A phenylalanine on a loop, flanked by lysines and an aspartate, is the most distinctive residue of this site. It belongs to a plasmid stabilization protein from the Bacteroidota/Chlorobiota group, possibly just one domain of it, and its partner is a 93-residue minibinder. All structures here are computed, and every outcome rests on a predicted assessment of the interface rather than a measured affinity.

The target: MSWELINSSSFVKTVNKYTKHDTQFKNELIEILRILSENPYEPKLKTHKLKGALKGSLSCSINFNLRLIFSFETVTDKFGKKREVIILETIGTHYEVY

The starting binder: MSVPERVFEKLREKLGWKIEILIKIDALYWLEIDIDGRKGMASSRYIASPNEGFEFIVLDEEGNKLALVVYENGIIKVYDKNDNLKETINLND

Modelled complex:
């Protein structure tokens, strides 16, 4: 089953920052989001846990310079049923996420 | 056409929203939406199961809420940024 990808305000803001004049990056991001939703640990993504201030979040590769920061969260529906979703947190350079 | 896609079509027809599906995987959708010239992004979230109910929040380019759309059992409800109900649309109308 695919994971739900939940937008955060920070993520949408950074997406608009990086995609405003960069169609190639937008297409790269869309492809990475498709893969992430199907399998967050797909080898191409190079997913790993972050340390320090970002502990609890994970990073995956969008391209050479930019990484997608996300986390897993358990959400409860109105019937009390729990499921795990992916929270899209932000996009940052390799230096910003280490 | 899936239930979520029928909802998007109804929003286009009744409210004039411009909706582009950027990602579709199973019943999960990632959308680019224009509401009266205001650009936003949304992702679908299930309320129970994809065919029984789902919702999505439209966030503008600054990450602020523009709208919330809730679909349950044939009824589309559209809320504004202040959670005031603005539209109720029957999917089958």
């Amino acid at each position: 089953m695919s994971w739900e990808l939940i937008n955060s305000s920070s993520f949408v803001k950074t997406v608009n920052k990086y995609t405003k004049h960069d169609t190639q990056f937008k297409n790269e991001l869309i492809e990475i989001l498709r893969i992430l939703s199907e399998n967050p640990y797909e080898p191409k993504l190079k997913t790993h846990k972050l340390k320090g201030a970002l502990k609890g979040s994970l990073s995956c590769s969008i391209n050479f310079n930019l990484r997608l920061i996300f986390s897993f969260e358990t959400v409860t529906d109105k019937f009390g049923k729990k499921r795990e979703v992916i929270i899209l947190e932000t996009i940052g350079t390799h230096y910003e996420v280490y | 056409m899936s239930v979520p896609e029928r909802v998007f079509e109804k929003l286009r027809e009744k409210l004039g929203w411009k909706i582009e599906i950027l990602i579709k995987i199973d019943a999960l959708y990632w959308l680019e939406i224009d509401i009266d010239g205001r650009k936003g992004m949304a992702s679908s979230r299930y309320i129970a199961s994809p065919n029984e109910g789902f919702e999505f929040i439209v966030l503008d380019e600054e990450g602020n809420k523009l709208a919330l759309v809730v679909y349950e059992n044939g009824i589309i409800k559209v809320y504004d940024k202040n959670d005031n109900l603005k539209e109720t649309i029957n999917l089958n109308d």

That phenylalanine is the target's F79. The site also takes in the target's N-terminal stretch, running into a strand at L5 to N7, and helical surfaces around V12 and L33. The binder meets these mostly with its strands. Each step makes substitutions in the best binder so far, called the incumbent, and is judged against it.

Step 1 is A48L, in a binder loop where the alanine rests against the target's F79. Predicted affinity is maintained, and the starting design remains the incumbent. The leucine touches the same ring and finds no new partner, while binder Y46 loses a backbone hydrogen bond to target E4. Extra bulk here seems to buy little.

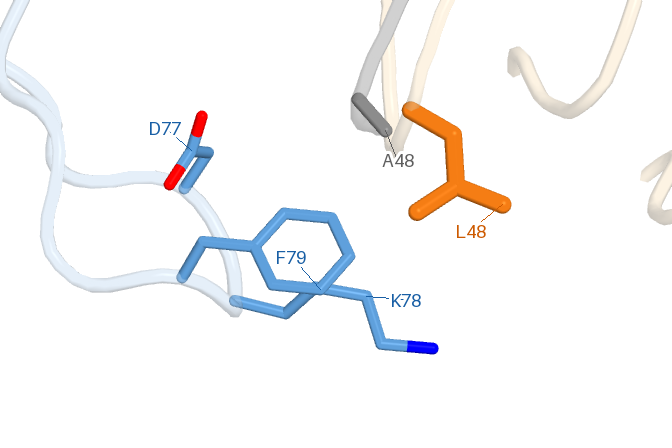
A48L beside the target's D77, K78 and F79, with the old side chain in gray, the new one in orange and target residues in blue. The close-ups each come from a single predicted structure, whose polar contacts are dashed; the text goes by what most predictions agree on, which may be fewer bonds.

Step 2 combines G53E in the binder's fourth strand with L68E in its fifth. Neither original residue has a steady target contact. With both introduced, the predicted verdict is improvement, and this design becomes the incumbent. E53 lies against target F79 and forms a salt bridge with K81, while E68 pairs with target K78. Elsewhere, binder R45 gains hydrogen bonds to target S2, though binder L28 and S43 give up some contacts. Acidic side chains plausibly suit this lysine-bearing loop, but the step cannot apportion the credit.

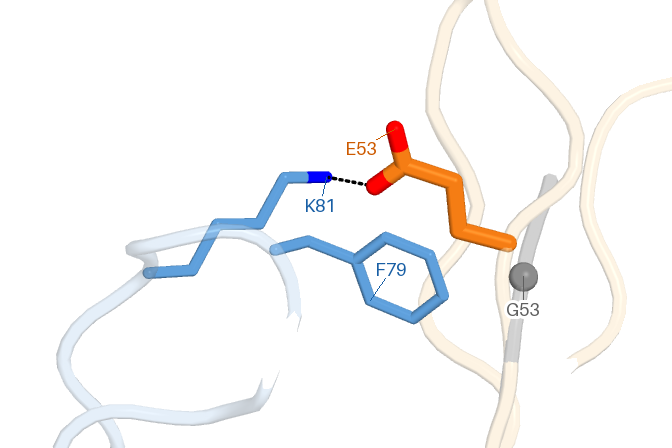
G53E with the target's F79 and K81.

Step 3, E32D, shortens a second-strand glutamate that forms a salt bridge with target K26. Binding is expected to weaken, so the glutamate stays. The aspartate still makes the bridge, and the only loss is a hydrogen bond between binder R45 and target S2. Perhaps the shorter side chain reaches the lysine less comfortably: keeping a charge does not guarantee keeping its geometry.

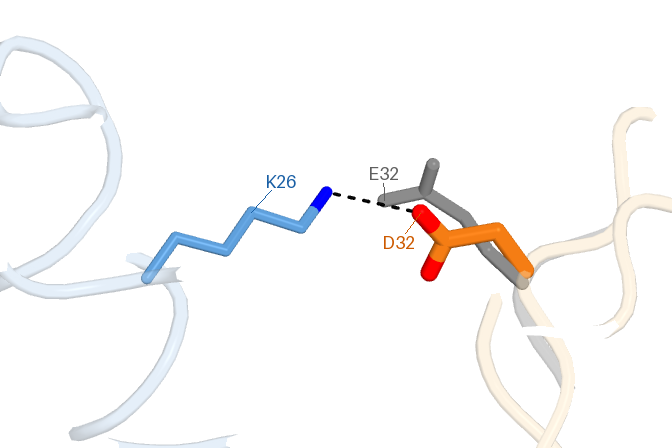
E32D with the target's K26.

Step 4 is E55L, in the fourth strand. The glutamate leans on target K78 and F79 and hydrogen-bonds to the K78 backbone, while sitting near the like charge of D77. The substitution is predicted to make the binder inferior to the incumbent and is dropped. Leucine keeps F79 but loses K78 and presses against D77. A likely cost is placing a bulky nonpolar group against a carboxylate that prefers water.

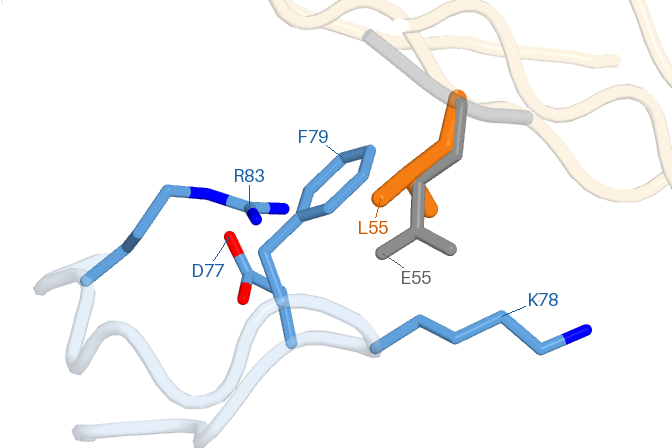
E55L with the target's D77, K78, F79 and R83.

Step 5 is L28F, at a second-strand leucine that touches target E4. The prediction: a better binder, and the new incumbent. The phenylalanine keeps E4 and also reaches L5, and binder I25 and D26 gain hydrogen bonds to target S2. Across the interface, binder E53 now sits near the like charge of target D77. The broad ring probably covers the target's N-terminal stretch more fully and helps hold it in place.

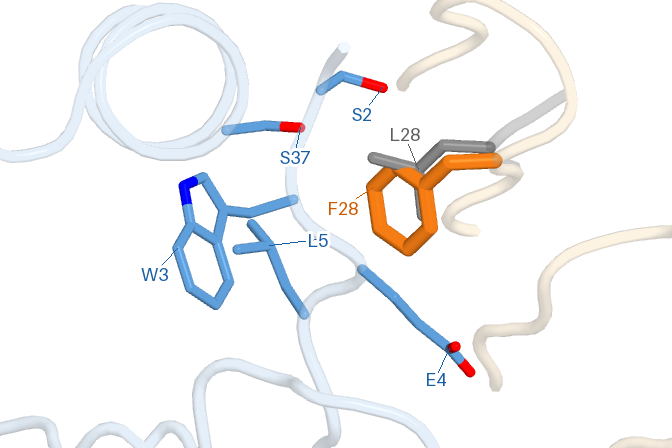
L28F with the target's S2, W3, E4, L5 and S37.

Step 6, I23V, removes one carbon from a first-strand isoleucine that lies against L33 on a target helix. Predicted affinity decreases sharply, and the isoleucine is retained. Valine touches target R34 instead of L33. The longer side chain seems necessary to reach that hydrophobic patch, a reminder that a chemically conservative substitution can still have a large effect.

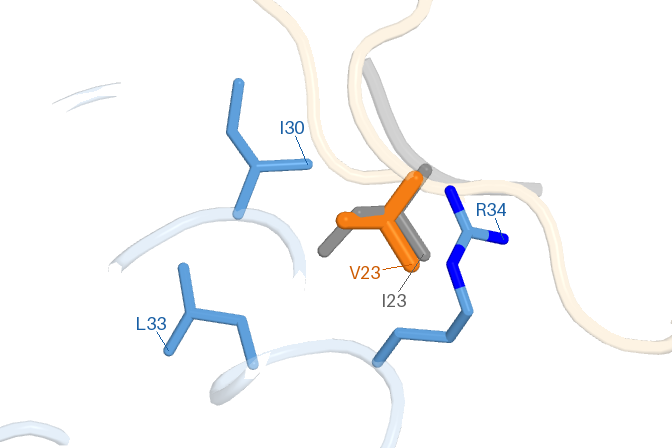
I23V with the target's I30, L33 and R34.

Step 7 pairs I25V with E53K. In the first strand, I25 touches target S2, R34 and E38, and its backbone hydrogen-bonds to S2. E53 has its contacts with F79 and K81, with D77 close by. If both are introduced, the computed verdict is no appreciable change, and the incumbent stands. V25 loses R34 and the hydrogen bond, although binder I23 picks up R34. K53 has no steady partner, and binder E55 slips off F79. The bridge to K81 therefore looks dispensable, perhaps because losing it comes with relief from the repulsion of D77.

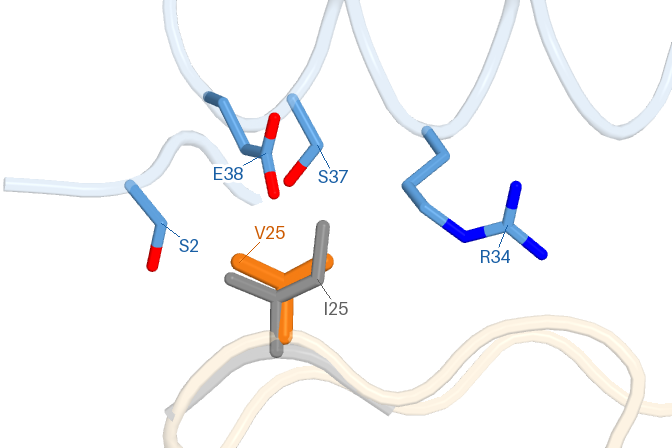
I25V with the target's S2, R34, S37 and E38.

Step 8 brings K39M and G63H. K39, in the third strand, sits near the like charge of target K26, and G63, in a loop, makes a backbone hydrogen bond to target S9. Binding is expected to weaken greatly, and neither is kept. The variant cannot be placed on the target with confidence, so there are no new contacts to read. Histidine may crowd a close backbone approach or disturb a turn that needs glycine, but K39M cannot be excluded as the cause.

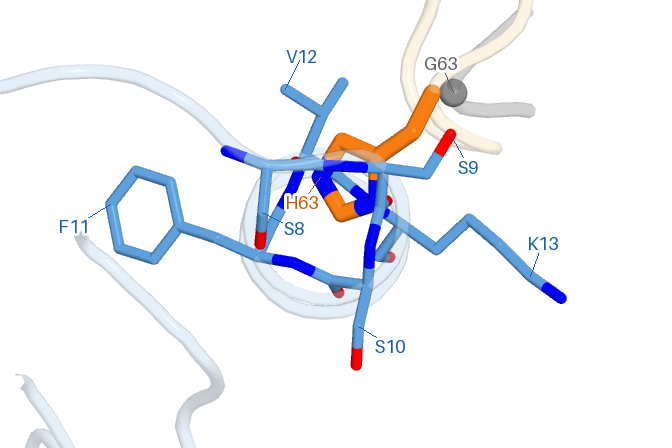
G63H, with the variant laid onto the earlier design's pose, beside target residues S8 through K13.

Step 9 is D60F, at a fourth-strand aspartate that only grazes target V12. This is predicted to leave the binder far inferior to the incumbent, which stays. The ring merely brushes target V12 and N16, while binder I25 and D26 lose hydrogen bonds to the distant target S2. The local contacts do not explain so large a drop; the aspartate may support the binder's own structure.

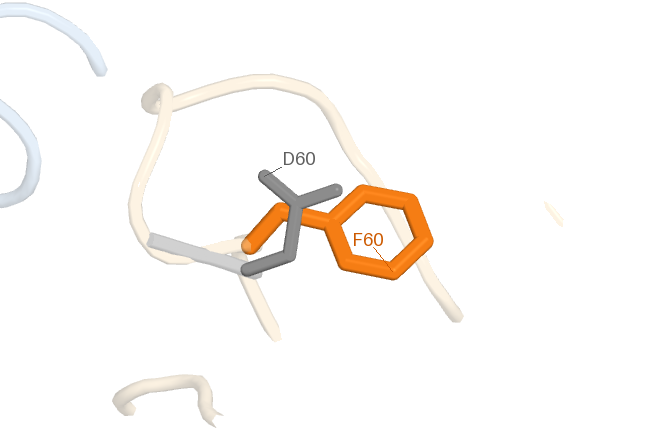
D60F, with no target residue close enough to be drawn.

Step 10 combines F28T, which replaces the ring lying on target E4 and L5, with D60N, which neutralizes the aspartate at the edge of V12. The prediction: a worse binder, not carried forward. T28 keeps only E4, binder I25 loses its hydrogen bond to target S2, and N60 skims V12 and N16. This partly undoes the contacts gained in step 5, which fits a role for the ring, though D60N may contribute too.

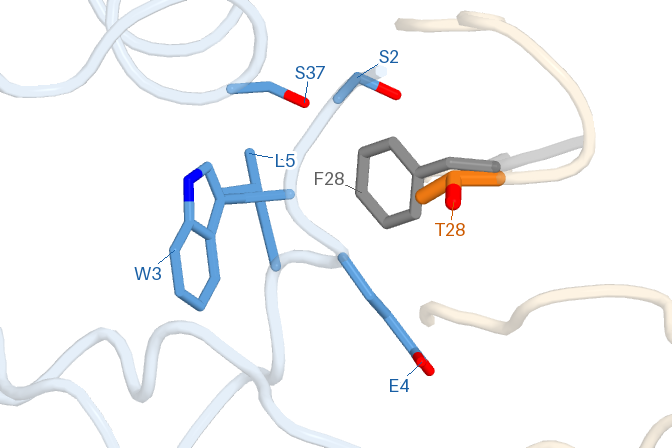
F28T with the target's S2, W3, E4, L5 and S37.

Step 11 makes S44G and E61Q. The third-strand serine has only a glancing contact with target E4, and the loop glutamate rests on target N16. Predicted affinity increases, and both substitutions enter the incumbent. G44 and Q61 touch the same residues as their predecessors, and binder K39 is no longer close to target K26. Less repulsion there, or a more pliable strand, might help, but the contacts offer no clear explanation.

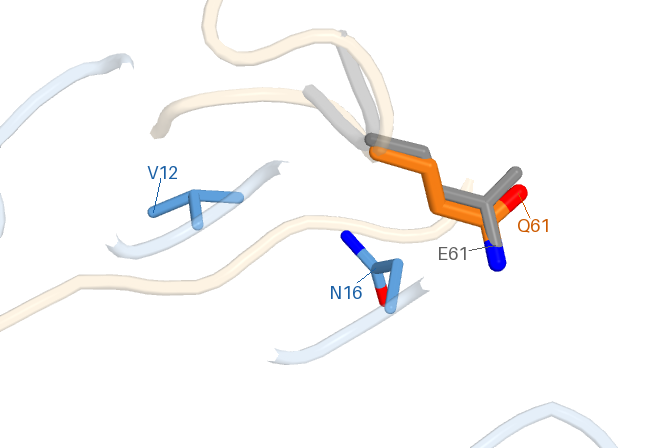
E61Q with the target's V12 and N16.

Step 12 changes two fourth-strand neighbours, with L59F and D60E. The leucine sits against target N7 and V12, and the aspartate is at the fringe of V12. The predicted verdict is impairment, so the incumbent holds. F59 adds target S9 and E60 stays peripheral, but binder W30 loses its contact with target F11. The larger ring may displace the tryptophan, trading a hydrophobic contact for a poorer one. However, every variant that replaces D60 has also fared worse, so the blame remains open.

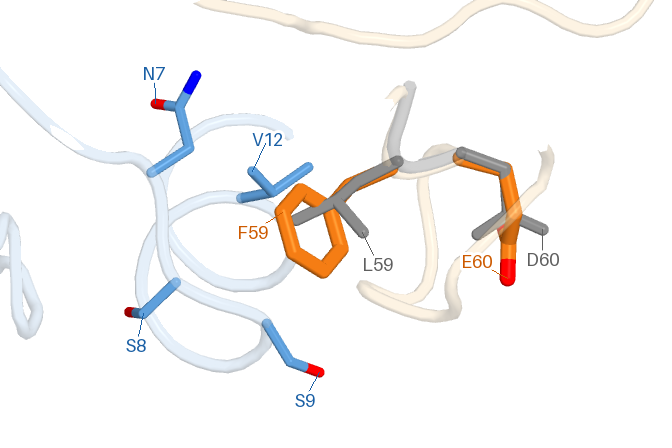
L59F and D60E with the target's N7, S8, S9 and V12.

Step 13, Q61E, restores the original charge to the loop residue touching target N16. Binding is expected to persist essentially unchanged, and Q61 stays. The glutamate touches N16 just as the glutamine does. Because this variant keeps G44 and holds its ground, S44G is the likelier source of the gain in step 11.

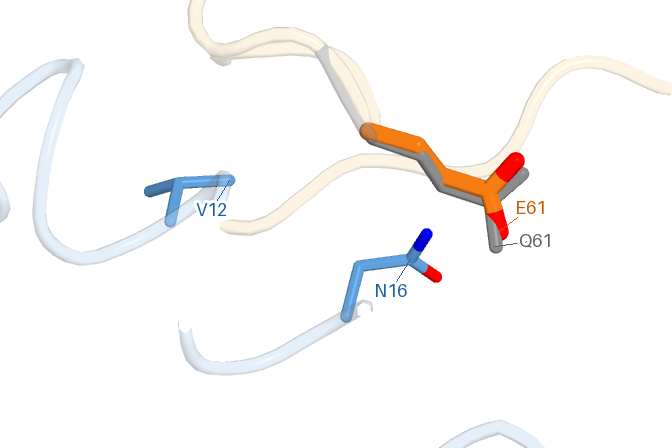
Q61E with the target's V12 and N16.

Step 14, Q61S, puts a much shorter side chain in place of the same glutamine beside target N16. The binder is predicted to be on par with the incumbent, which is retained. Serine also reaches N16. This contact apparently depends little on length or charge, at least among these polar residues.

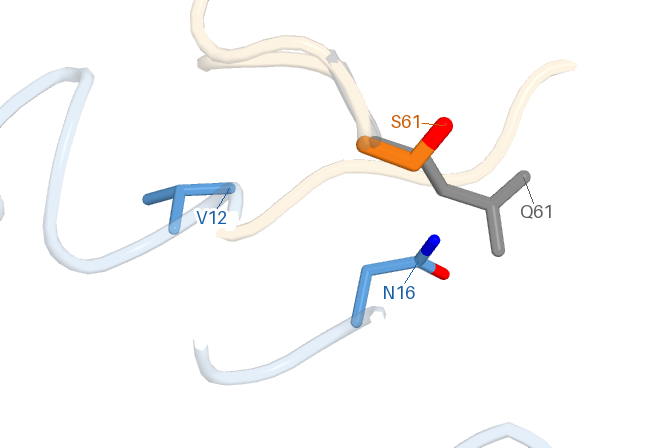
Q61S with the target's V12 and N16.

Step 15 is E55V, again replacing the glutamate that lies on target K78 and F79, bonds to the K78 backbone and sits near D77. The prediction: no real change in binding, and E55 remains. Valine touches only F79, so the hydrogen bond is evidently not essential. Unlike the leucine of step 4, it stays clear of D77, and may shed the glutamate's repulsion without crowding the target's carboxylate.

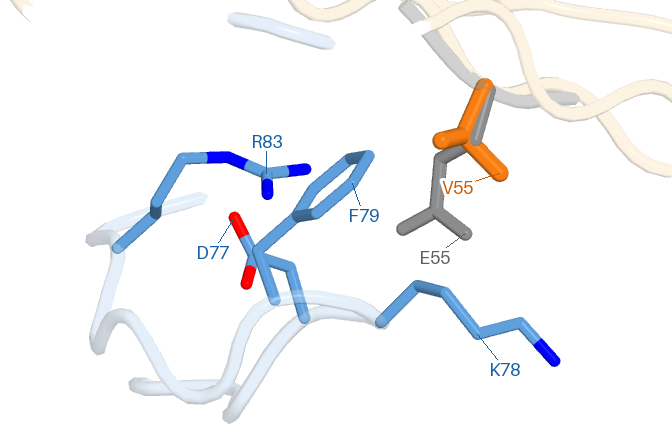
E55V with the target's D77, K78, F79 and R83.

Step 16 combines E32D, at the salt bridge to target K26, with S43A, at a third-strand serine that hydrogen-bonds to the backbone of target L5. Predicted affinity decreases, and both are discarded. D32 keeps the bridge, while A43, lacking a hydroxyl, only brushes L5 and N7. Since E32D alone was unfavorable in step 3, this result does not establish a cost for the lost hydrogen bond.

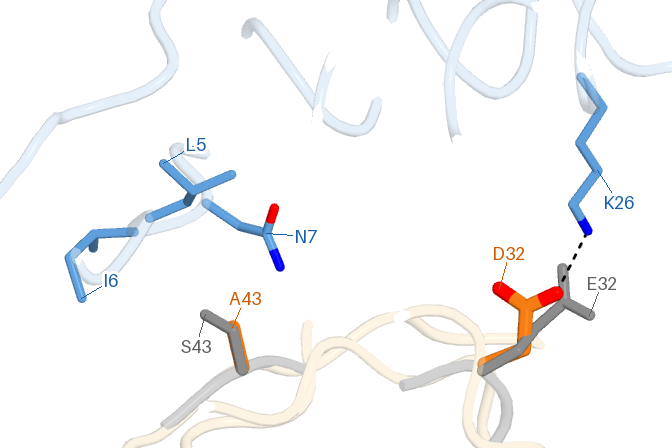
S43A and E32D with the target's L5, I6, N7 and K26.

Step 17 makes S43G and E72A, removing that same serine side chain and truncating a fifth-strand glutamate that now lies against target F79. The predicted verdict is severe impairment, and the incumbent is unchanged. G43 has no steady target contact, A72 still touches F79, and binder L22 loses a backbone hydrogen bond to target R34. Consecutive glycines at 43 and 44 might loosen the strand, but losing an acid near the target's lysines could also matter.

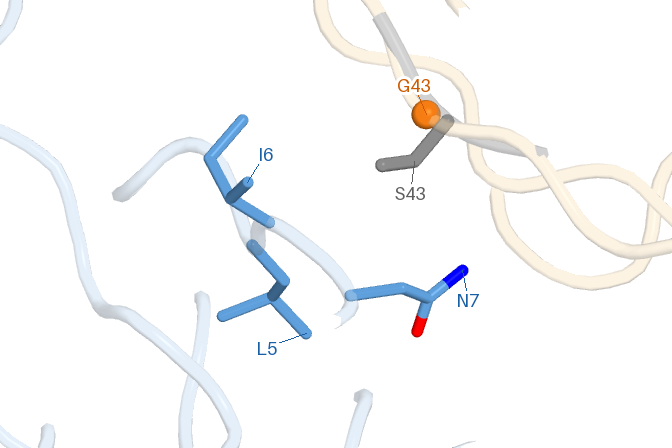
S43G with the target's L5, I6 and N7.

The best design overall is thus the incumbent from step 11, carrying L28F, S44G, G53E, E61Q and L68E. It is predicted to bind far better than the start, and its interface is modelled with confidence.

The final binder: MSVPERVFEKLREKLGWKIEILIKIDAFYWLEIDIDGRKGMASGRYIASPNEEFEFIVLDQEGNKLAEVVYENGIIKVYDKNDNLKETINLND

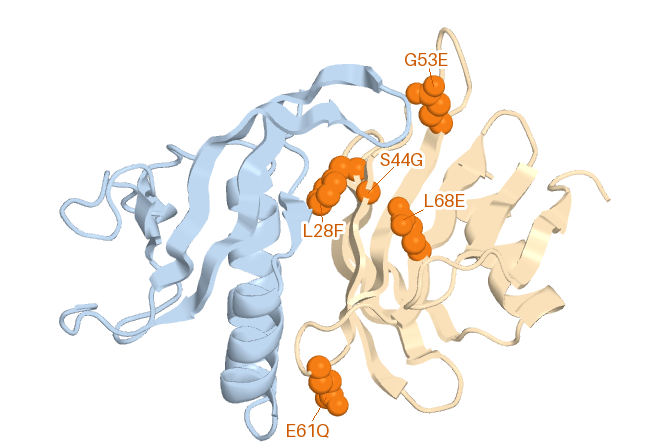
The whole final complex, with the target in pale blue, the binder in pale orange and the side chains that differ from the start as orange spheres.

The predictions favor a binder that covers this target's hydrophobic patches with closely fitted side chains. The clearest cases are isoleucine at binder position 23, against target I30 and L33, and phenylalanine at 28, over target E4 and L5. Binder W30 on target F11 and L33, and binder M41 on target V12 and V15, complete that surface, though neither was varied.

Around it, the predictions favor a full-length glutamate at 32 for target K26, and acidic residues facing the F79 loop, where the bridge from binder E68 to target K78 is kept and the one from binder E53 to target K81 seems optional. Glycine looks useful at 44, while position 61 accepts glutamine, glutamate or serine.

The substitutions to avoid are shortening 23 or 32, leucine at 55 against target D77, and an aromatic ring at 60. On the weaker evidence of paired substitutions, the predictions also favor leaving binder K39, S43, L59, G63 and E72 alone, and keeping aspartate at 60 even though it hardly meets the target.